Researcher: The target is Immunity protein 7 from Lentzea.

Target sequence: MPEQPSPHRQKHRQMQWSIGVLGDFVWMNLPEARPFLAERIAAEVEEAIDHDRELQPIQPMDTARDVLWYPLIQPALDAEPMDEEWVTRLLRIVREAWELEPPPWEDTRYGLRVYVLENLDVPDYLPIVERLDPALHAVIRNVIGS

Starting binder: MIEFKFLDKKFELTEREAKFAKKMYELVTSFVAQFPNNKDFKEEAEEIILDLLEILSELSKEGENSDDVKEILKIFVAAIAAPILELKYS

In silico complex, binder last:
């Protein structure tokens, strides 16, 4: 018979399982990301099975890296010809996500900084950001100090 | 093969399929807990798990393929996440 977690056991865990505020925002506002979010959640299920552990929430760093940067933002920036409308949408999502108000245990800004903003702050991409989303460009300059 | 019981029904699954079903049930239970007063959502989530078990049981009859199981998991994760997030933000 399947083992069902009791309500008491759920209270012993800090928080119920979730995809986090960043994950929620991305799911609702960027439908193109949904297959990659689903893939990341499936990977968590596999990792929990392989390590005989409970499911852990999807962290902002996982979403920034595995849902936003590698499958969407980097390929959009590297495309020839670049789809400027699509890149503009992605940059807006990043800028809006930067202003989310997550709970203290979800460091959304750190995840976005490490896997999105720092990756944008390179010679090939930064001029594109300056042209298409000057407000996000200003965030990058303020946060990273380049 | 493992006998997997859910809502008084029995399914024949491989060991890995049973582990996936158990973890998916854990995920669904966590999502449902976020909406304790929504009885329709609990019933809908249970139907999703039953559908998953039927599909996994059918795959067991034709021999397990880990790529097929992984793709099925992604579909069911998306099916669970979408209704929950719509309720959360409505």
């Amino acid at each position: 018979m399947p083992e069902q977690p009791s309500p008491h056991r759920q209270k012993h865990r800090q928080m119920q399982w979730s995809i986090g505020v960043l994950g929620d925002f991305v799911w609702m506002n960027l439908p193109e990301a949904r297959p990659f979010l689903a893939e990341r959640i499936a990977a968590e299920v596999e990792e929990a099975i392989d390590h005989d552990r409970e499911l852990q929430p999807i962290q902002p760093m996982d979403t920034a890296r595995d849902v936003l940067w590698y499958p969407l933002i980097q390929p959009a920036l590297d495309a020839e010809p670049m789809d400027e409308e699509w890149v503009t949408r992605l940059l807006r999502i990043v800028r809006e996500a930067w202003e989310l108000e997550p709970p203290p245990w979800e460091d959304t800004r750190y995840g976005l900084r490490v896997y999105v903003l720092e990756n944008l702050d390179v010679p090939d991409y930064l001029p594109i950001v300056e042209r298409l989303d000057p407000a996000l460009h200003a965030v990058i300059r303020n946060v990273i100090g380049s | 093969m493992i006998e997997f019981k859910f809502l008084d029904k029995k399914f024949e699954l491989t060991e890995r399929e049973a582990k996936f079903a158990k973890k998916m049930y854990e995920l669904v239970t966590s999502f449902v807990a976020q909406f304790p007063n929504n009885k329709d959502f609990k019933e809908e989530a249970e139907e999703i798990i039953l559908d998953l078990l039927e599909i996994l049981s059918e795959l067991s009859k034709e021999g397990e393929n880990s790529d097929d199981v992984k793709e099925i998991l992604k579909i069911f994760v998306a099916a669970i996440a979408a209704p929950i997030l719509e309720l959360k933000y409505s």

Modeller: All structures and binding outcomes here are computed, not measured.

Researcher: The first candidate edits the binder from K to E at position 5 and Y to H at position 25. What happens?

Modeller: The prediction is about level, so the start remains the working design. K5 only grazes target P2, and Y25 target E3. Neither replacement keeps a steady contact, but there seems little to lose.

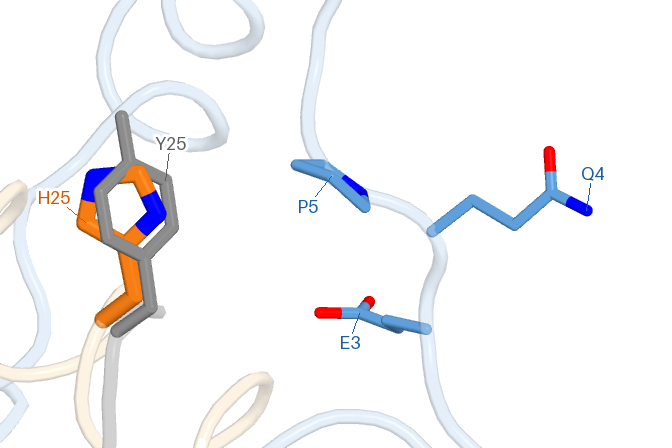
Y to H at position 25 near target E3, Q4 and P5, with the old side chain gray, the new one orange and target residues blue. Dashes in these pictures mark polar contacts in a single prediction; some don't hold up in repeat predictions, and the text doesn't count them.

Researcher: What about F to M at position 20 and Y to H at position 89?

Modeller: The score hardly moves, and neither edit is kept. In helix 1, F20 lies against target V45 and I49, while methionine just brushes I49. In helix 3, H89 retains the tyrosine's contact with target M28 but loses its hydrogen bond to D24. The contacts don't explain why these losses are tolerated.

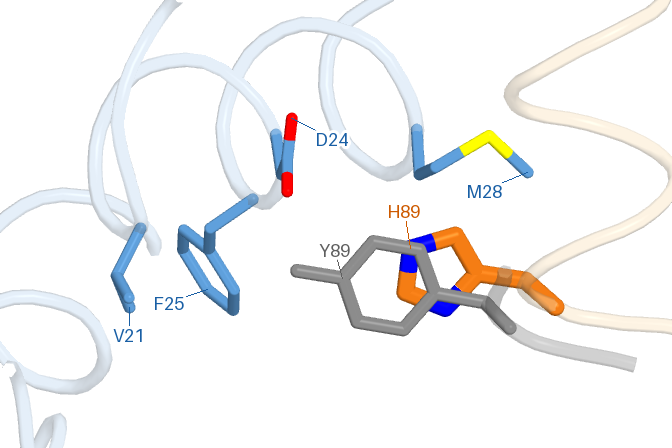
Y to H at position 89, beside target D24 and M28.

Researcher: And K to A at position 23 with Y to Q at position 89?

Modeller: That candidate is far inferior by the score and is dropped. K23 rests on target V45, A48, I49 and L55 and hydrogen-bonds to the backbone of R53. Alanine may be too short to cover that nonpolar patch, but the candidate has no reliable pose, and Q89 could share the blame.

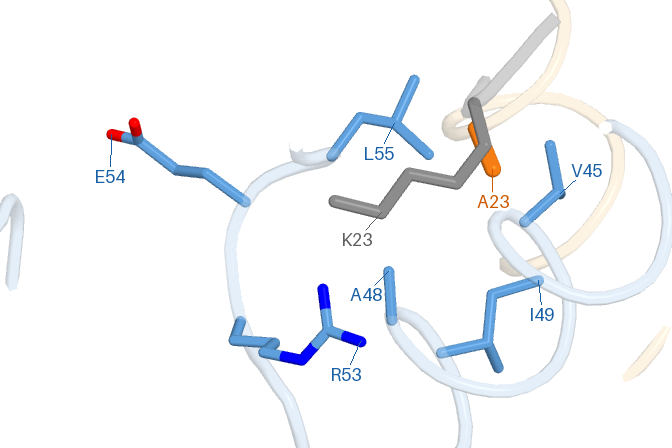
K to A at position 23, near target V45, A48, I49 and L55.

Researcher: What does A to L at position 81 do?

Modeller: The modelled interface improves, making this the working design. Alanine in helix 3 touches only target W27, whereas leucine also reaches I19. Fuller hydrophobic packing probably outweighs the contacts that binder A82, L85 and K88 give up.

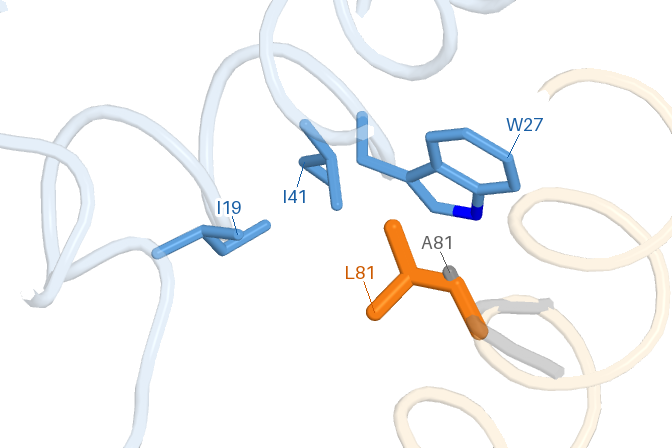
A to L at position 81, among target I19, W27 and I41.

Researcher: Suppose we take K to A at position 70 and L to F at position 81?

Modeller: It comes out behind in the prediction, so K70 and L81 stay. A70 loses the salt bridge to target E46. F81 keeps target W27 and trades I19 for W17 and I41, while binder S30 gains a hydrogen bond to the backbone of target Q14. Either the missing charge or the bulkier ring could be responsible.

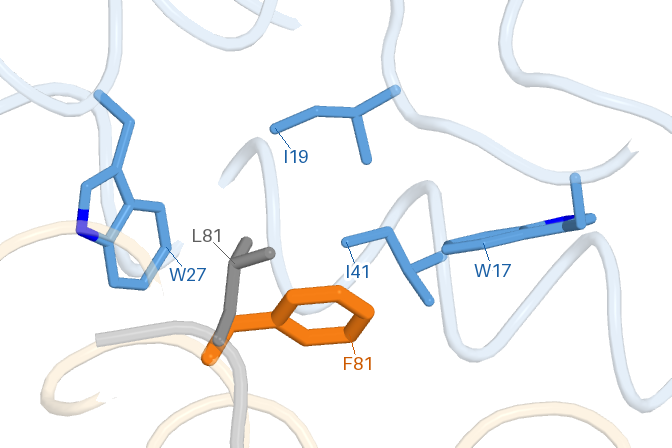
L to F at position 81, with target W17, I19, W27 and I41.

Researcher: How about L to I at position 27?

Modeller: This is superior by the score and carries forward. Both side chains meet target W17 from helix 1, but isoleucine also reaches L55. Branching closer to the backbone seems to fit it between these nonpolar loop residues.

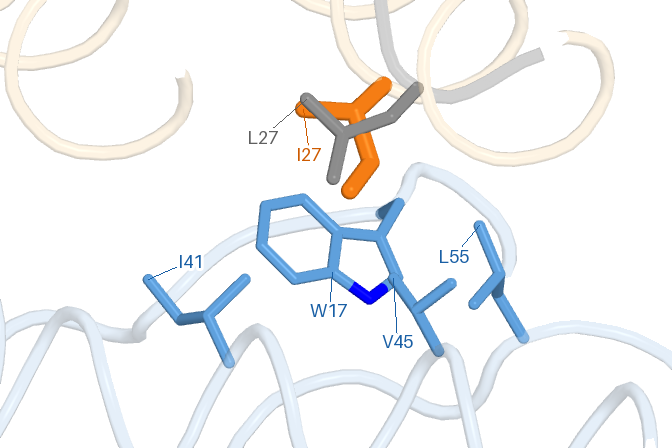
L to I at position 27, near target W17 and L55.

Researcher: Now L to Y at position 52, K to A at 74, A to Y at 78 and L to F at 85?

Modeller: The set comes out ahead in the prediction and joins the working design. A78 scarcely reaches target W27, but Y78 lies against W27, R34 and P35. F85 adds target I19 to the leucine's contacts with D24, W27 and M28. A74 still touches target E39 but loses the salt bridge and the A38 contact. Position 52, in helix 2, stays off the interface.

Elsewhere, binder K70 gains packing on target A42 and E46, while K23 loses its hydrogen bond and Y89 its packing on target D24. Broader aromatic coverage is a plausible cause of the gain, though no edit is isolated.

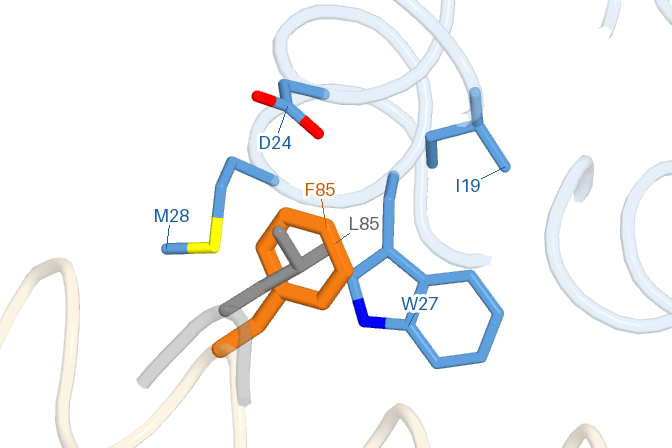
L to F at position 85, against target I19, D24, W27 and M28.

Researcher: What follows from A to F at position 74 and L to P at position 81?

Modeller: The modelled interface deteriorates sharply, and both are discarded. F74 adds target A38 to E39, and P81 keeps target W27, adding a backbone hydrogen bond. Binder K23 regains its hydrogen bond, while K70 loses target A42. These contacts hardly explain the drop. Proline may distort helix 3, or the ring may crowd the interface.

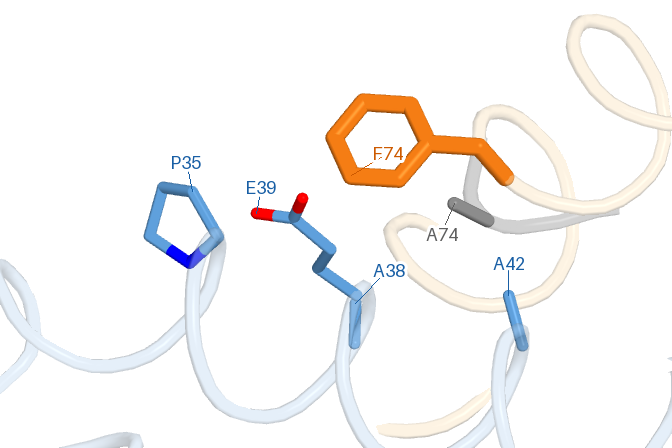
A to F at position 74, near target A38 and E39.

Researcher: And K to L at position 23, alone?

Modeller: It is about even by the score, so lysine stays. Leucine covers the same target V45, I49 and L55, suggesting that lysine's hydrocarbon stretch matters more here than its charge.

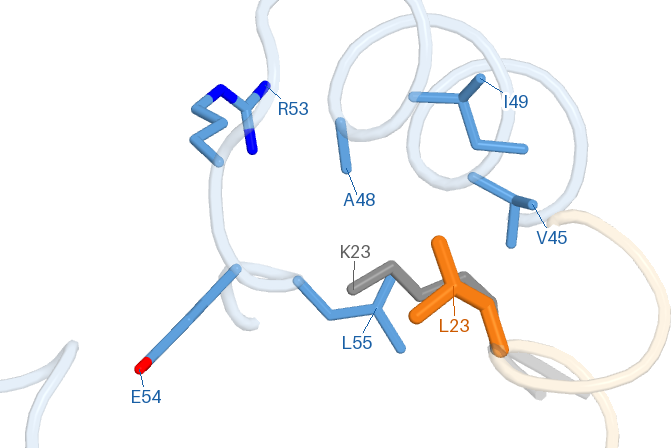
K to L at position 23, facing target V45, I49 and L55.

Researcher: What about E to Q at position 26 with A to E at position 82?

Modeller: The pair is superior by the score and is kept. Before and after, position 26 only skims target L55, and position 82 target W27. The contacts leave the gain unexplained.

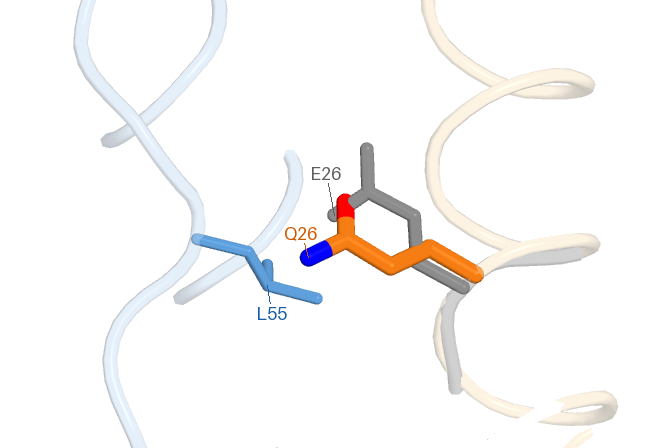
E to Q at position 26, beside target L55.

Researcher: Then K to L at position 23 together with P to I at position 83?

Modeller: The modelled interface improves, and the working design takes both. L23 again matches lysine's contacts. Position 83 has no steady target contact either way, but neighbouring E82 now settles against target W27. Removing proline may regularize helix 3. The earlier tie for leucine alone points that way, although the background has since changed.

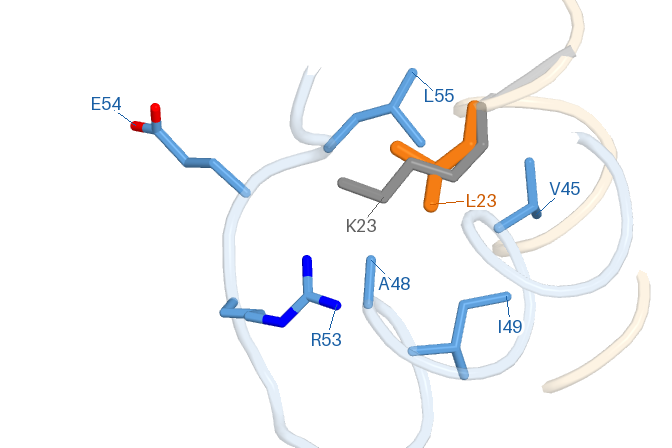
K to L at position 23, with target V45, I49 and L55.

Researcher: How do K to E at position 5 and V to A at position 77 fare?

Modeller: They come out behind in the prediction and are left out. Position 5, in the first strand, stays clear of the target. A77 touches target A38 and I41 as valine does, and binder L81 gains I41. The smaller side chain probably fills that spot less well, though the pair doesn't prove it.

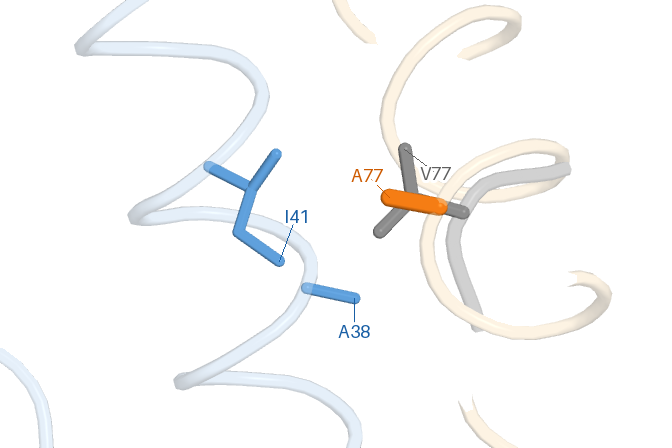
V to A at position 77, over target A38 and I41.

Researcher: And F to Y at position 31, V to I at 77, Y to L at 78 and Y to N at 89?

Modeller: The prediction is essentially unchanged, and so is the working design. Y31 keeps target W17, and I77 keeps A38 and I41. L78 retains target W27, R34 and A38 but loses P35, while N89 only grazes M28, where tyrosine rests. Largely preserved hydrophobic coverage may explain the tie, or opposing effects may cancel.

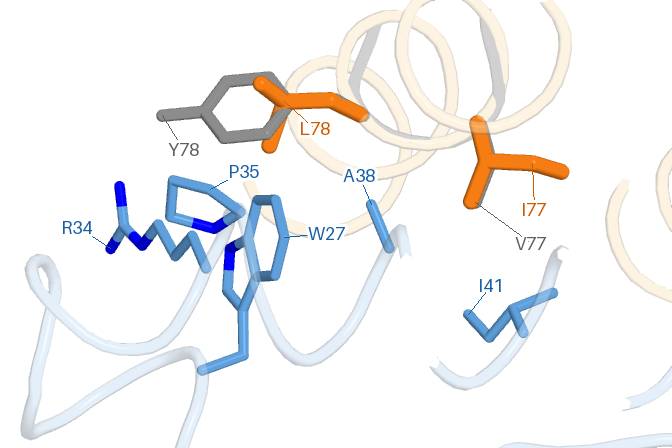
Y to L at position 78 and V to I at 77, near target W27, R34, P35, A38 and I41.

Researcher: What about L to M at position 23?

Modeller: The two are comparable by the score, and leucine stays. Methionine meets the same target V45, I49 and L55, so this patch appears to accept various sizeable aliphatic chains.

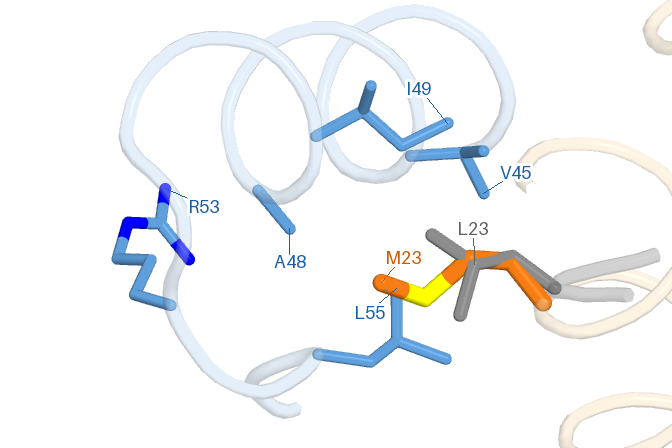
L to M at position 23, beside target V45, I49 and L55.

Researcher: And L to K at position 81?

Modeller: It falls far behind in the prediction and is rejected. Lysine keeps target W27 and forms a salt bridge with D24. Binder A74 gains target A38, but K70 loses A42, and Y78 loses P35 and A38. The bridge probably cannot repay the disturbed packing and the cost of a charge in nonpolar surroundings.

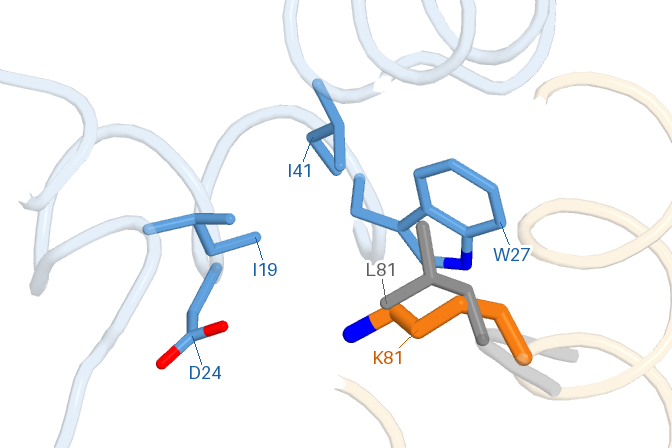
L to K at position 81, near target D24 and W27.

Researcher: What does E to K at position 54 do?

Modeller: The modelled interface holds steady, and the edit is not kept. Neither side chain in helix 2 makes lasting contact with the target, which likely explains the indifference to charge.

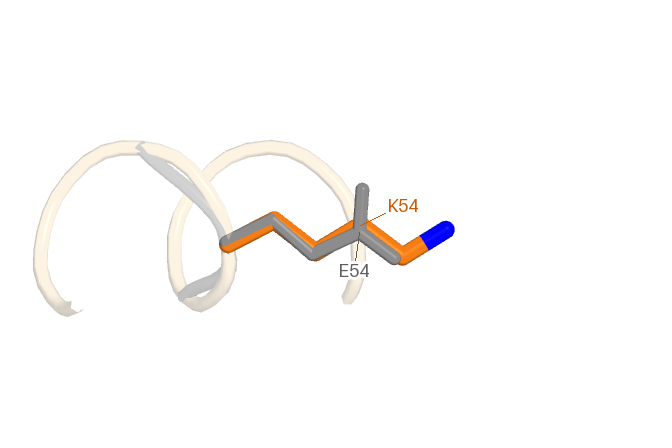
E to K at position 54, with no target residue close enough to draw.

Researcher: Which design is best overall?

Modeller: The working design that took L23 and I83. It is far superior to the start by the score, with a confidently predicted interface.

Final binder: MIEFKFLDKKFELTEREAKFAKLMYQIVTSFVAQFPNNKDFKEEAEEIILDYLEILSELSKEGENSDDVKEILAIFVYAILEIIFELKYS

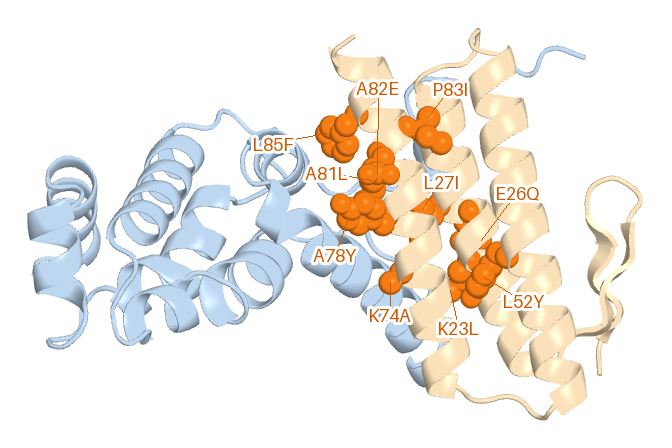
The final complex, target pale blue and binder pale orange, with side chains changed from the start as orange spheres.

Researcher: What does this target want from a binder?

Modeller: The predictions favor hydrophobic coverage from helices 1 and 3. In helix 1, F20 and a sizeable aliphatic chain at 23 cover target V45 and I49, isoleucine at 27 spans target W17 and L55, and an aromatic at 31 meets W17. In helix 3, they favor leucine at 81 and large side chains such as Y78 and F85 around target W27, with valine or isoleucine at 77 over target A38 and I41. Binder R16 pairs with target E46 and D50, K70 with E46, and K88 with D24, though these bridges are not tested separately.

The clearest thing to avoid is lysine at 81, even with its salt bridge. Proline or phenylalanine there, phenylalanine at 74, and alanine at 23, 70 or 77 are also suspect, but each appears only in a losing pair. Proline at 83 seems worth replacing, even without a target contact.